A nanobody against a Nitrosotenuis DUF4258 protein

The target was a DUF4258 domain-containing protein from Nitrosotenuis, possibly a single domain of it. Its site combined a basic patch with hydrophobic strand and helix surfaces. All structures and binding effects here were predicted by computation, and none was measured.

Target: MGSSLGSTQPNRLRVIFTDHARSRAVDRGIDENEIVRIVNNPIEEIFDQKNSNFKCYGQAMDYYIKQTRYLMIVHSGKFNNSVKIITSMWIDPQGLQFYGFNKI

Starting nanobody: QVQLQESGGGLVQAGGSLRLSCAASERTFRLPAMGWFRQAPGREREFLAQIRRKDGKTYYAESVKDRTTISRDNAKNTVYLEMNNLNADDTGIYFCAASPVTDSTDAEDYEYWGQGTQVTVSS

Numbering was sequential along each chain, without an antibody scheme. The nanobody began with CDR3 spanning the target's Arg24, Arg28, Met89, Ile91, Phe98 and Tyr99, while its CDR1 Leu31 also lay against Phe98. Each variant carried several nanobody replacements and was compared with the reference, the best design up to that point.

1. With Asp103Thr, Glu111Ile and Tyr112Met in CDR3, computed binding went down sharply. Glu111 had formed a salt bridge with target Lys50 and hydrogen bonds with Asn51 and Tyr99, while Tyr112 had rested on target Phe98. The variant could not be placed reliably, so the cause stayed open.

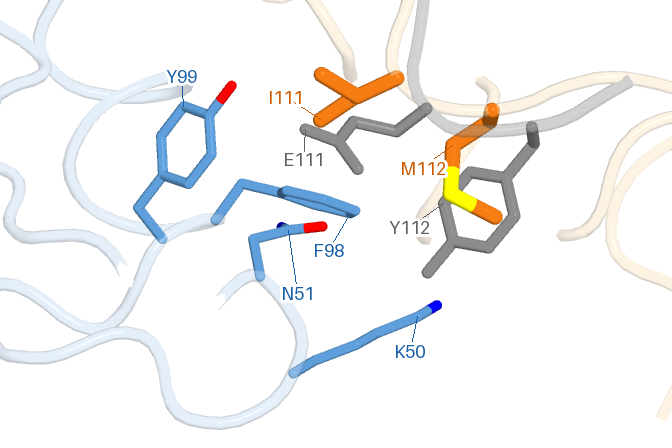
Glu111Ile and Tyr112Met near target Lys50, Asn51, Phe98 and Tyr99, with old side chains gray, new ones orange and target residues blue. Dashes in these pictures mark polar contacts in a single prediction; the text goes by what most predictions agree on, which may be fewer bonds.

2. Arg53Leu, Pro100Leu and Asp106Gly had a strongly negative predicted effect. Pro100 had nestled against target Gly95, Phe98 and Tyr99, and Asp106 had paired with target Arg24 and Arg28. No dependable pose emerged; losing either the rigid ring or the charge could have mattered.

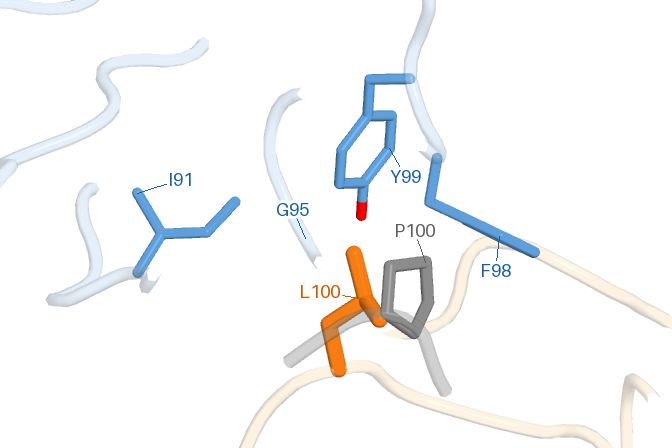
Pro100Leu beside target Gly95, Phe98 and Tyr99.

3. Glu108His, Glu111Tyr and Tyr112Val came out far behind in the prediction. They removed the glutamates that had bonded to target His20 and Lys50, and shrank a side chain touching target Phe98. The new contacts were uncertain.

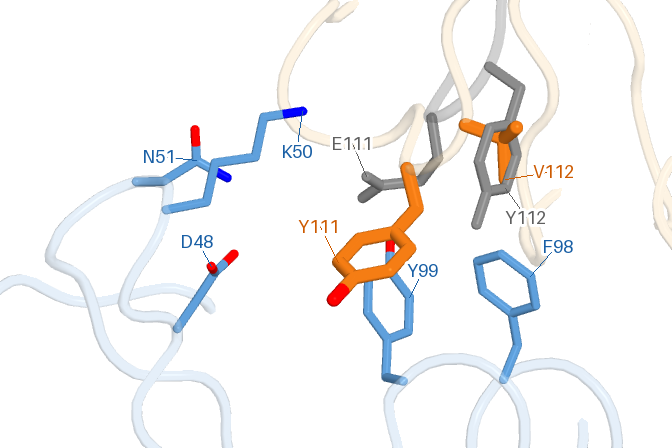
Glu111Tyr and Tyr112Val near target Lys50, Phe98 and Tyr99.

4. Predicted affinity fell steeply with Asp103Glu, Asp106Met and Asp109Asn. Both Asp106 and Asp109 had formed salt bridges with target Arg28. Neutralizing them plausibly spoiled the match to the basic patch, though the model settled on no clear arrangement.

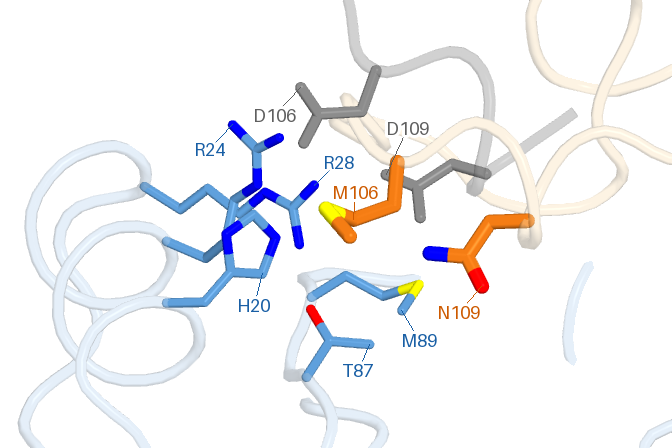
Asp106Met and Asp109Asn near target Arg24 and Arg28.

5. Asp106Asn, Glu108His and Tyr112Trp scored far below the reference in the prediction, again without a trustworthy pose. Asparagine preserved the shape of Asp106 but lacked the charge for its salt bridges to the target arginines. The other two replacements may also have contributed.

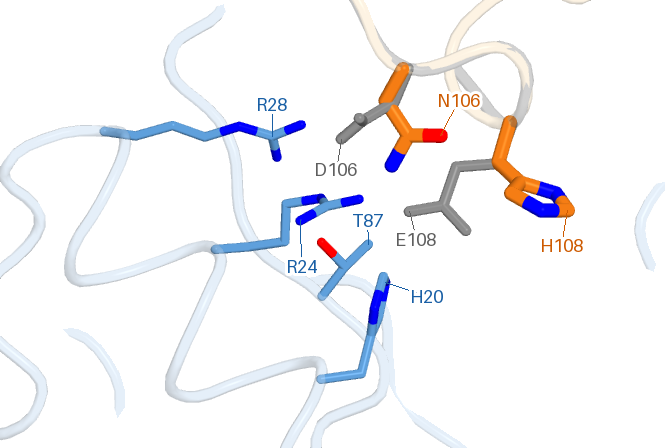
Glu108His and Asp106Asn, overlaid on the reference pose, near target His20, Arg24 and Arg28.

6. For Arg30Ser, Arg53His and Asp103Gln, the predicted effect was negative. All three original residues had only grazed the target. Ser30 gained a backbone hydrogen bond to target Gln94 and Glu108 paired with target Arg24, but Glu111 lost its bonds to target Lys50. These mixed changes gave no clear explanation.

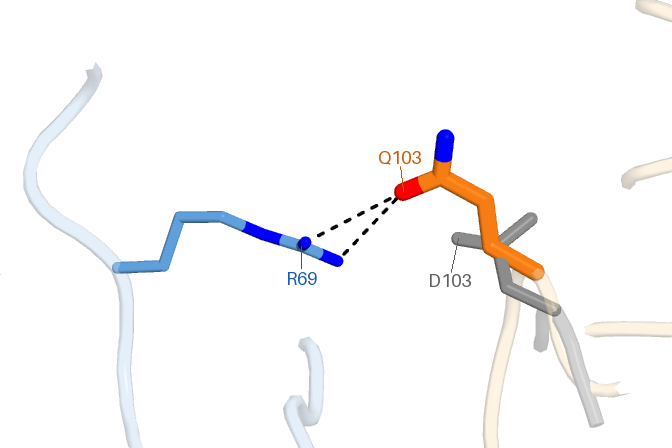
Asp103Gln beside target Arg69.

7. Ser104Glu, Asp106Tyr and Glu108Ser sent computed binding far down, leaving the pose unresolved. Asp106 had bound the target arginines and Glu108 target His20. A new acid at position 104, which had only brushed target Arg28, apparently could not compensate.

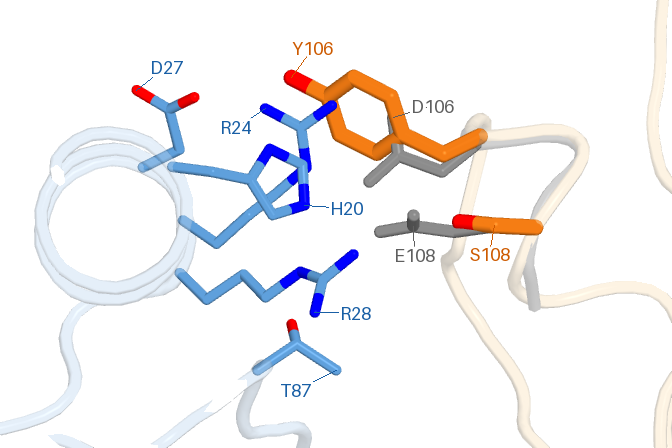
Asp106Tyr and Glu108Ser, overlaid on the reference pose, near target His20, Arg24 and Arg28.

8. With Asp109Glu, Glu111Ala and Tyr112Met, predicted affinity rose, and this variant became the reference. The pose shifted. Asp109 had reached only target Arg28, whereas the longer Glu109 paired with both Arg24 and Arg28, hydrogen-bonded to Thr87, lay against Met89 and made a backbone hydrogen bond to Tyr99.

Ala111 gave up the glutamate's polar bonds, and its possible repulsion from target Asp48, but stayed against target Phe98 and Tyr99. Met112 kept the Phe98 contact. Elsewhere, the nanobody's Arg27 reached Phe98 and its framework Arg45 bonded to target Lys50 and Asn51, while Asp106 let go of target Arg28. Extra reach at 109 and less bulk at 111 may have worked together.

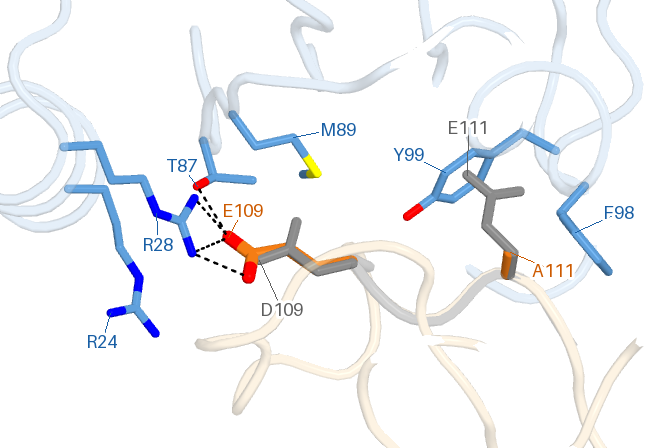
Glu111Ala and Asp109Glu near target Arg24, Arg28, Phe98 and Tyr99, with the old nanobody overlaid on the new pose.

9. Thr28Ile, Ser104Tyr and Ala107Val came out far behind in the prediction. The nanobody's Ile28 gained packing on target Phe98, and Tyr104 on target Arg28 and Met89. However, Val107 lost the alanine's backbone hydrogen bond to target Asn51, Val101 left Met89, and salt bridges from Asp103 to Arg28 and Glu109 to Arg24 disappeared. In this setting, the tyrosine may have crowded its neighbours.

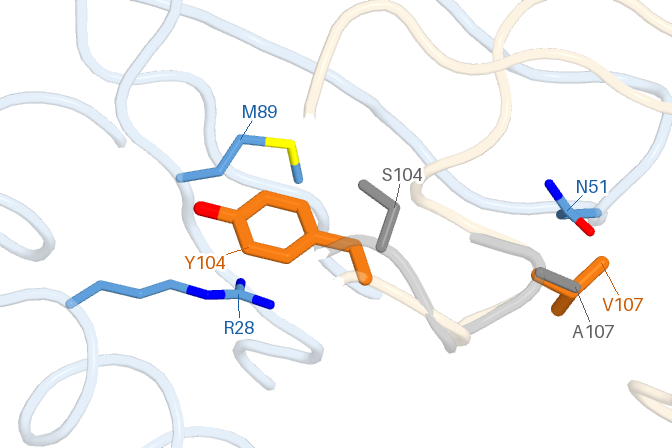
Ser104Tyr and Ala107Val near target Arg28, Asn51 and Met89.

10. Computed binding went down heavily with Ser99Gln, Glu108Asp and Ala111Trp, and no credible complex was found. Glu108 had stretched across target Asn51, Val74 and Ile86. Aspartate may have been too short there, or tryptophan too large for the place Ala111 held beside target Phe98 and Tyr99.

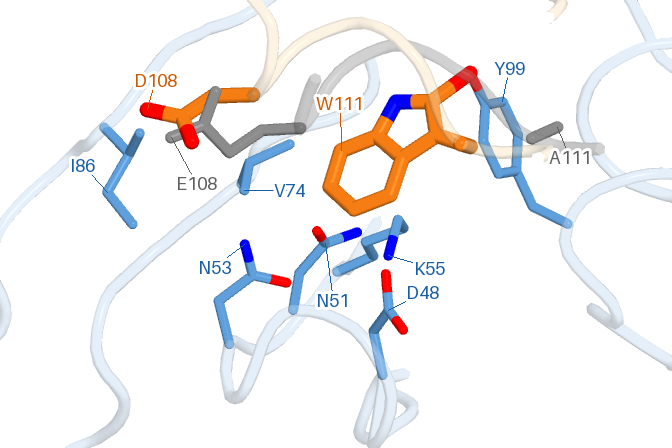
Ala111Trp and Glu108Asp near target Asn51, Val74, Ile86 and Tyr99.

11. The predicted effect of Pro100Ser, Glu109Ile and Tyr110Gly was strongly negative. They removed the proline lying on target Gly95 and Tyr99 and the acid linking both target arginines. The loop probably also became more flexible, but its placement was too uncertain to interpret.

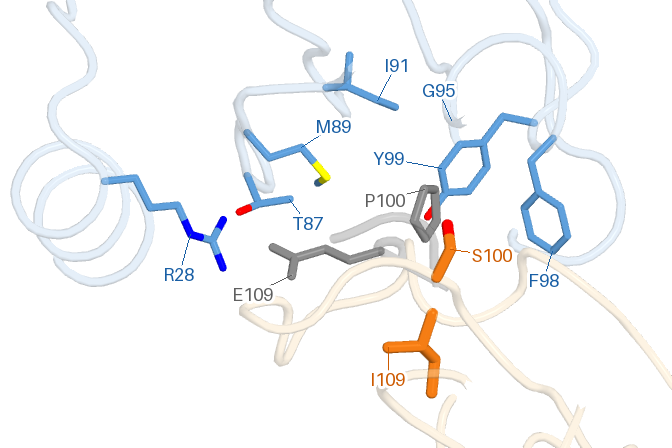
Glu109Ile and Pro100Ser near target Arg28, Met89, Gly95 and Tyr99.

12. Asp103Ser, Glu109Leu and Tyr110Phe lowered predicted affinity greatly. Leu109 retained the packing on target Thr87 and Met89 but could form no salt bridges, and Ser103 lost the aspartate's bonds to target Arg28. Phe110 remained peripheral. Packing alone seemed a poor substitute for charge here.

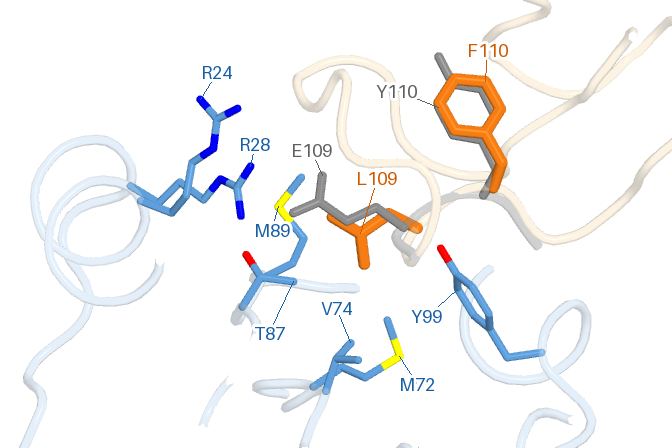
Glu109Leu and Tyr110Phe near target Arg24, Arg28, Met89 and Tyr99.

13. In the prediction, Leu31Phe, Pro100Arg and Asp103Phe scored far below the reference and had no stable placement. A long, charged side chain replaced the compact proline on target Gly95 and Tyr99, and Phe103 could not keep the salt bridge to target Arg28. Either could have been costly.

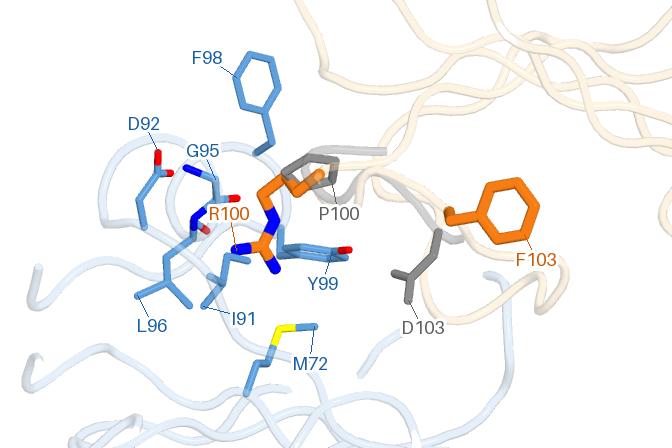
Pro100Arg and Asp103Phe, overlaid on the reference pose, near target Ile91, Gly95 and Tyr99.

14. With Leu31Phe, Glu108Ser and Met112Val, computed binding went down. Phe31 still met target Phe98, but the shorter Val112 lost it. Ser108 gained a hydrogen bond to target Asn53 while abandoning the packing on Asn51, Val74 and Ile86. Salt bridges from Asp103 and Asp106 also vanished, suggesting a looser CDR3.

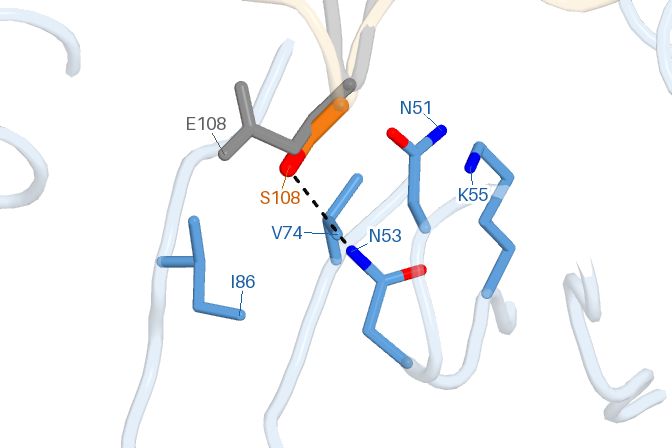
Glu108Ser near target Asn53, Val74 and Ile86.

15. Leu31Val, Glu109Met and Ala111Ser had a large negative predicted effect. Met109, like leucine, lay on target Thr87 and Met89 without pairing with the arginines, again pointing to the charge. Val31 held on to target Phe98, but Ser111 and Met112 lost it, and Asp103 lost its salt bridge.

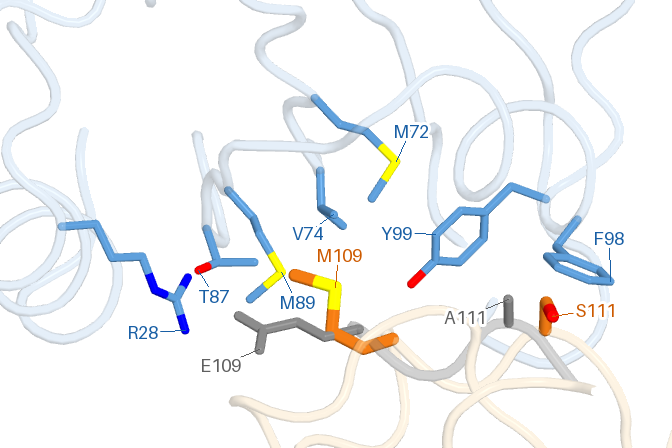
Glu109Met and Ala111Ser near target Arg28, Met89, Phe98 and Tyr99.

16. Thr28Ile, Arg53Phe and Val101Ile came out ahead in the prediction and were carried into the reference. In CDR1, Ile28 packed against target Phe98, which threonine had only skimmed. Ile101 stayed on target Met89 with one more carbon, and CDR2 position 53 made no lasting contact before or after. Added hydrophobic packing was a plausible cause, although no replacement was isolated.

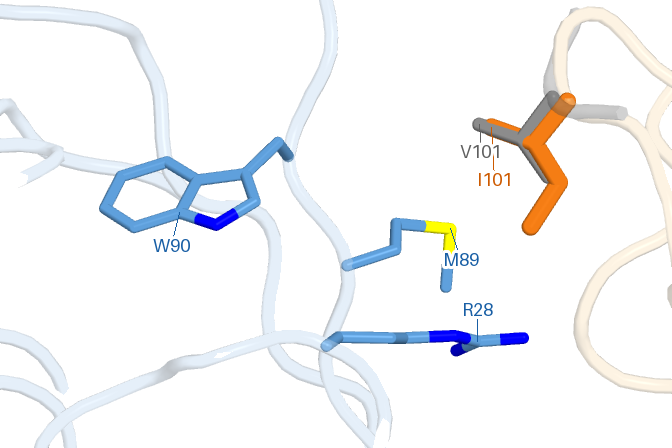
Val101Ile near target Arg28, Met89 and Trp90.

17. With Thr102Gly, Ser104Tyr and Ala107Val, computed binding went up, and the variant became the reference. Where Ser104 had made no consistent contact, Tyr104 lay on target Arg24 and Asp27 and hydrogen-bonded to Asp27. Gly102 and Val107 made little or no contact. Ile101 gained target Ile91, while Glu108 traded target Asn51 and Lys55 for Thr87 and a backbone hydrogen bond to Tyr99.

Variant 9 had also contained Tyr104 and Val107, but its ring had sat on target Arg28 and Met89. Flexible Gly102, or the inherited Ile101 and Phe53, may have allowed the different placement.

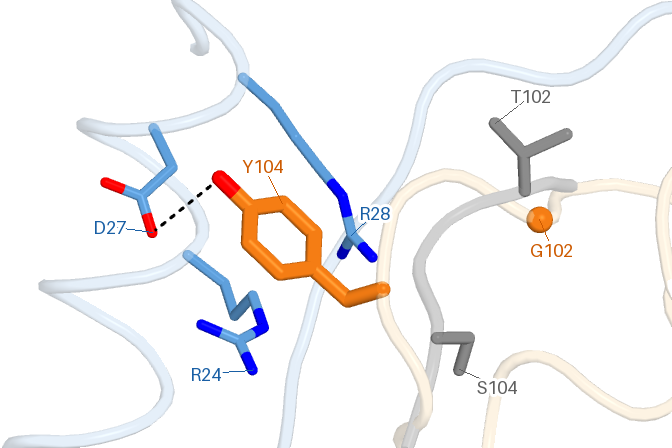
Ser104Tyr and Thr102Gly near target Arg24, Asp27 and Arg28.

18. Predicted affinity fell sharply with Val107Leu, Ala111Lys and Met112Leu. Lys111 and Leu112 still touched target Phe98, but position 111 lost Tyr99, and Leu107 drifted from target Asn51. The pose moved, taking the nanobody's Arg27 off Phe98 and its Arg45 off target Lys50. Lysine may have been too long for the alanine's space.

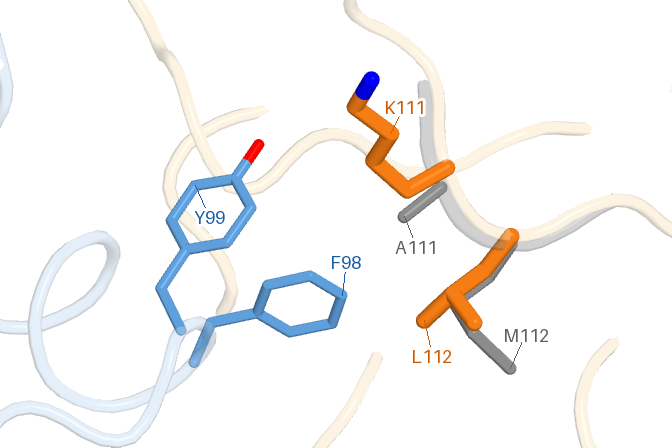
Ala111Lys and Met112Leu beside target Phe98 and Tyr99, with the old nanobody overlaid on the new pose.

19. Asp103Thr, Tyr104Thr and Ala111Leu finished far behind in the prediction, with no convincing pose. Asp103 had paired with target Arg28, Tyr104 had covered target Arg24 and Asp27, and Ala111 had fitted against target Phe98 and Tyr99. Disturbing any of these could have explained the drop.

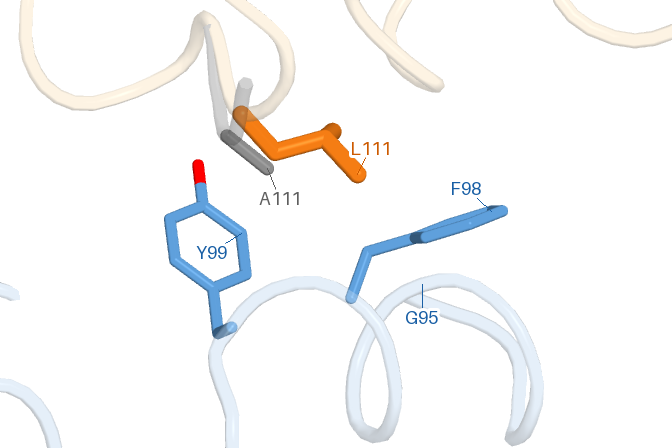
Ala111Leu near target Gly95, Phe98 and Tyr99.

Variant 17 was the best overall. It combined the replacements from variants 8, 16 and 17, had a confidently modelled interface, and scored far above the starting nanobody in predicted binding.

Final nanobody: QVQLQESGGGLVQAGGSLRLSCAASERIFRLPAMGWFRQAPGREREFLAQIRFKDGKTYYAESVKDRTTISRDNAKNTVYLEMNNLNADDTGIYFCAASPIGDYTDVEEYAMWGQGTQVTVSS

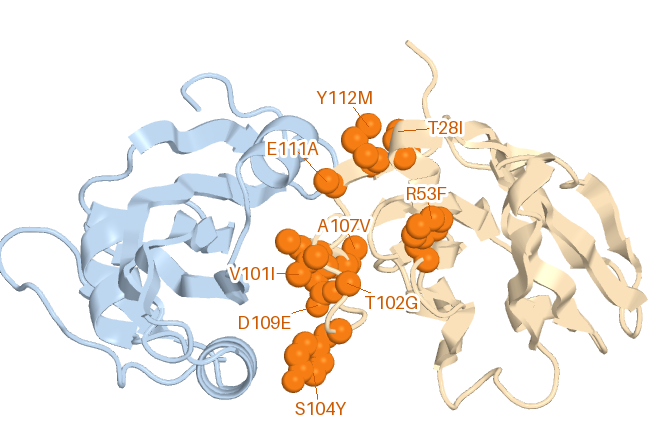
The final complex, with the target pale blue, the nanobody pale orange and side chains differing from the start as orange spheres.

The predictions favored acids facing the target's arginines, with Asp103 and Glu109 on Arg28 and Asp106 on Arg24 and His20. They favored hydrophobic cover for the rest: Pro100 on target Gly95 and Tyr99, Ile101 on target Met89 and Ile91, and Leu31, Met112 and the nanobody's Arg27 around target Phe98. Position 111 did best with a small alanine, and 108 with a glutamate long enough to lie across target Val74 and Ile86. Tyr104 suited target Arg24 and Asp27, but only in the right loop context.

The predictions argued against neutralizing 103, 106 or 109, replacing Pro100, shortening 108, or putting bulk at 111. Because replacements always came in groups, these preferences remained inferences about the individual positions.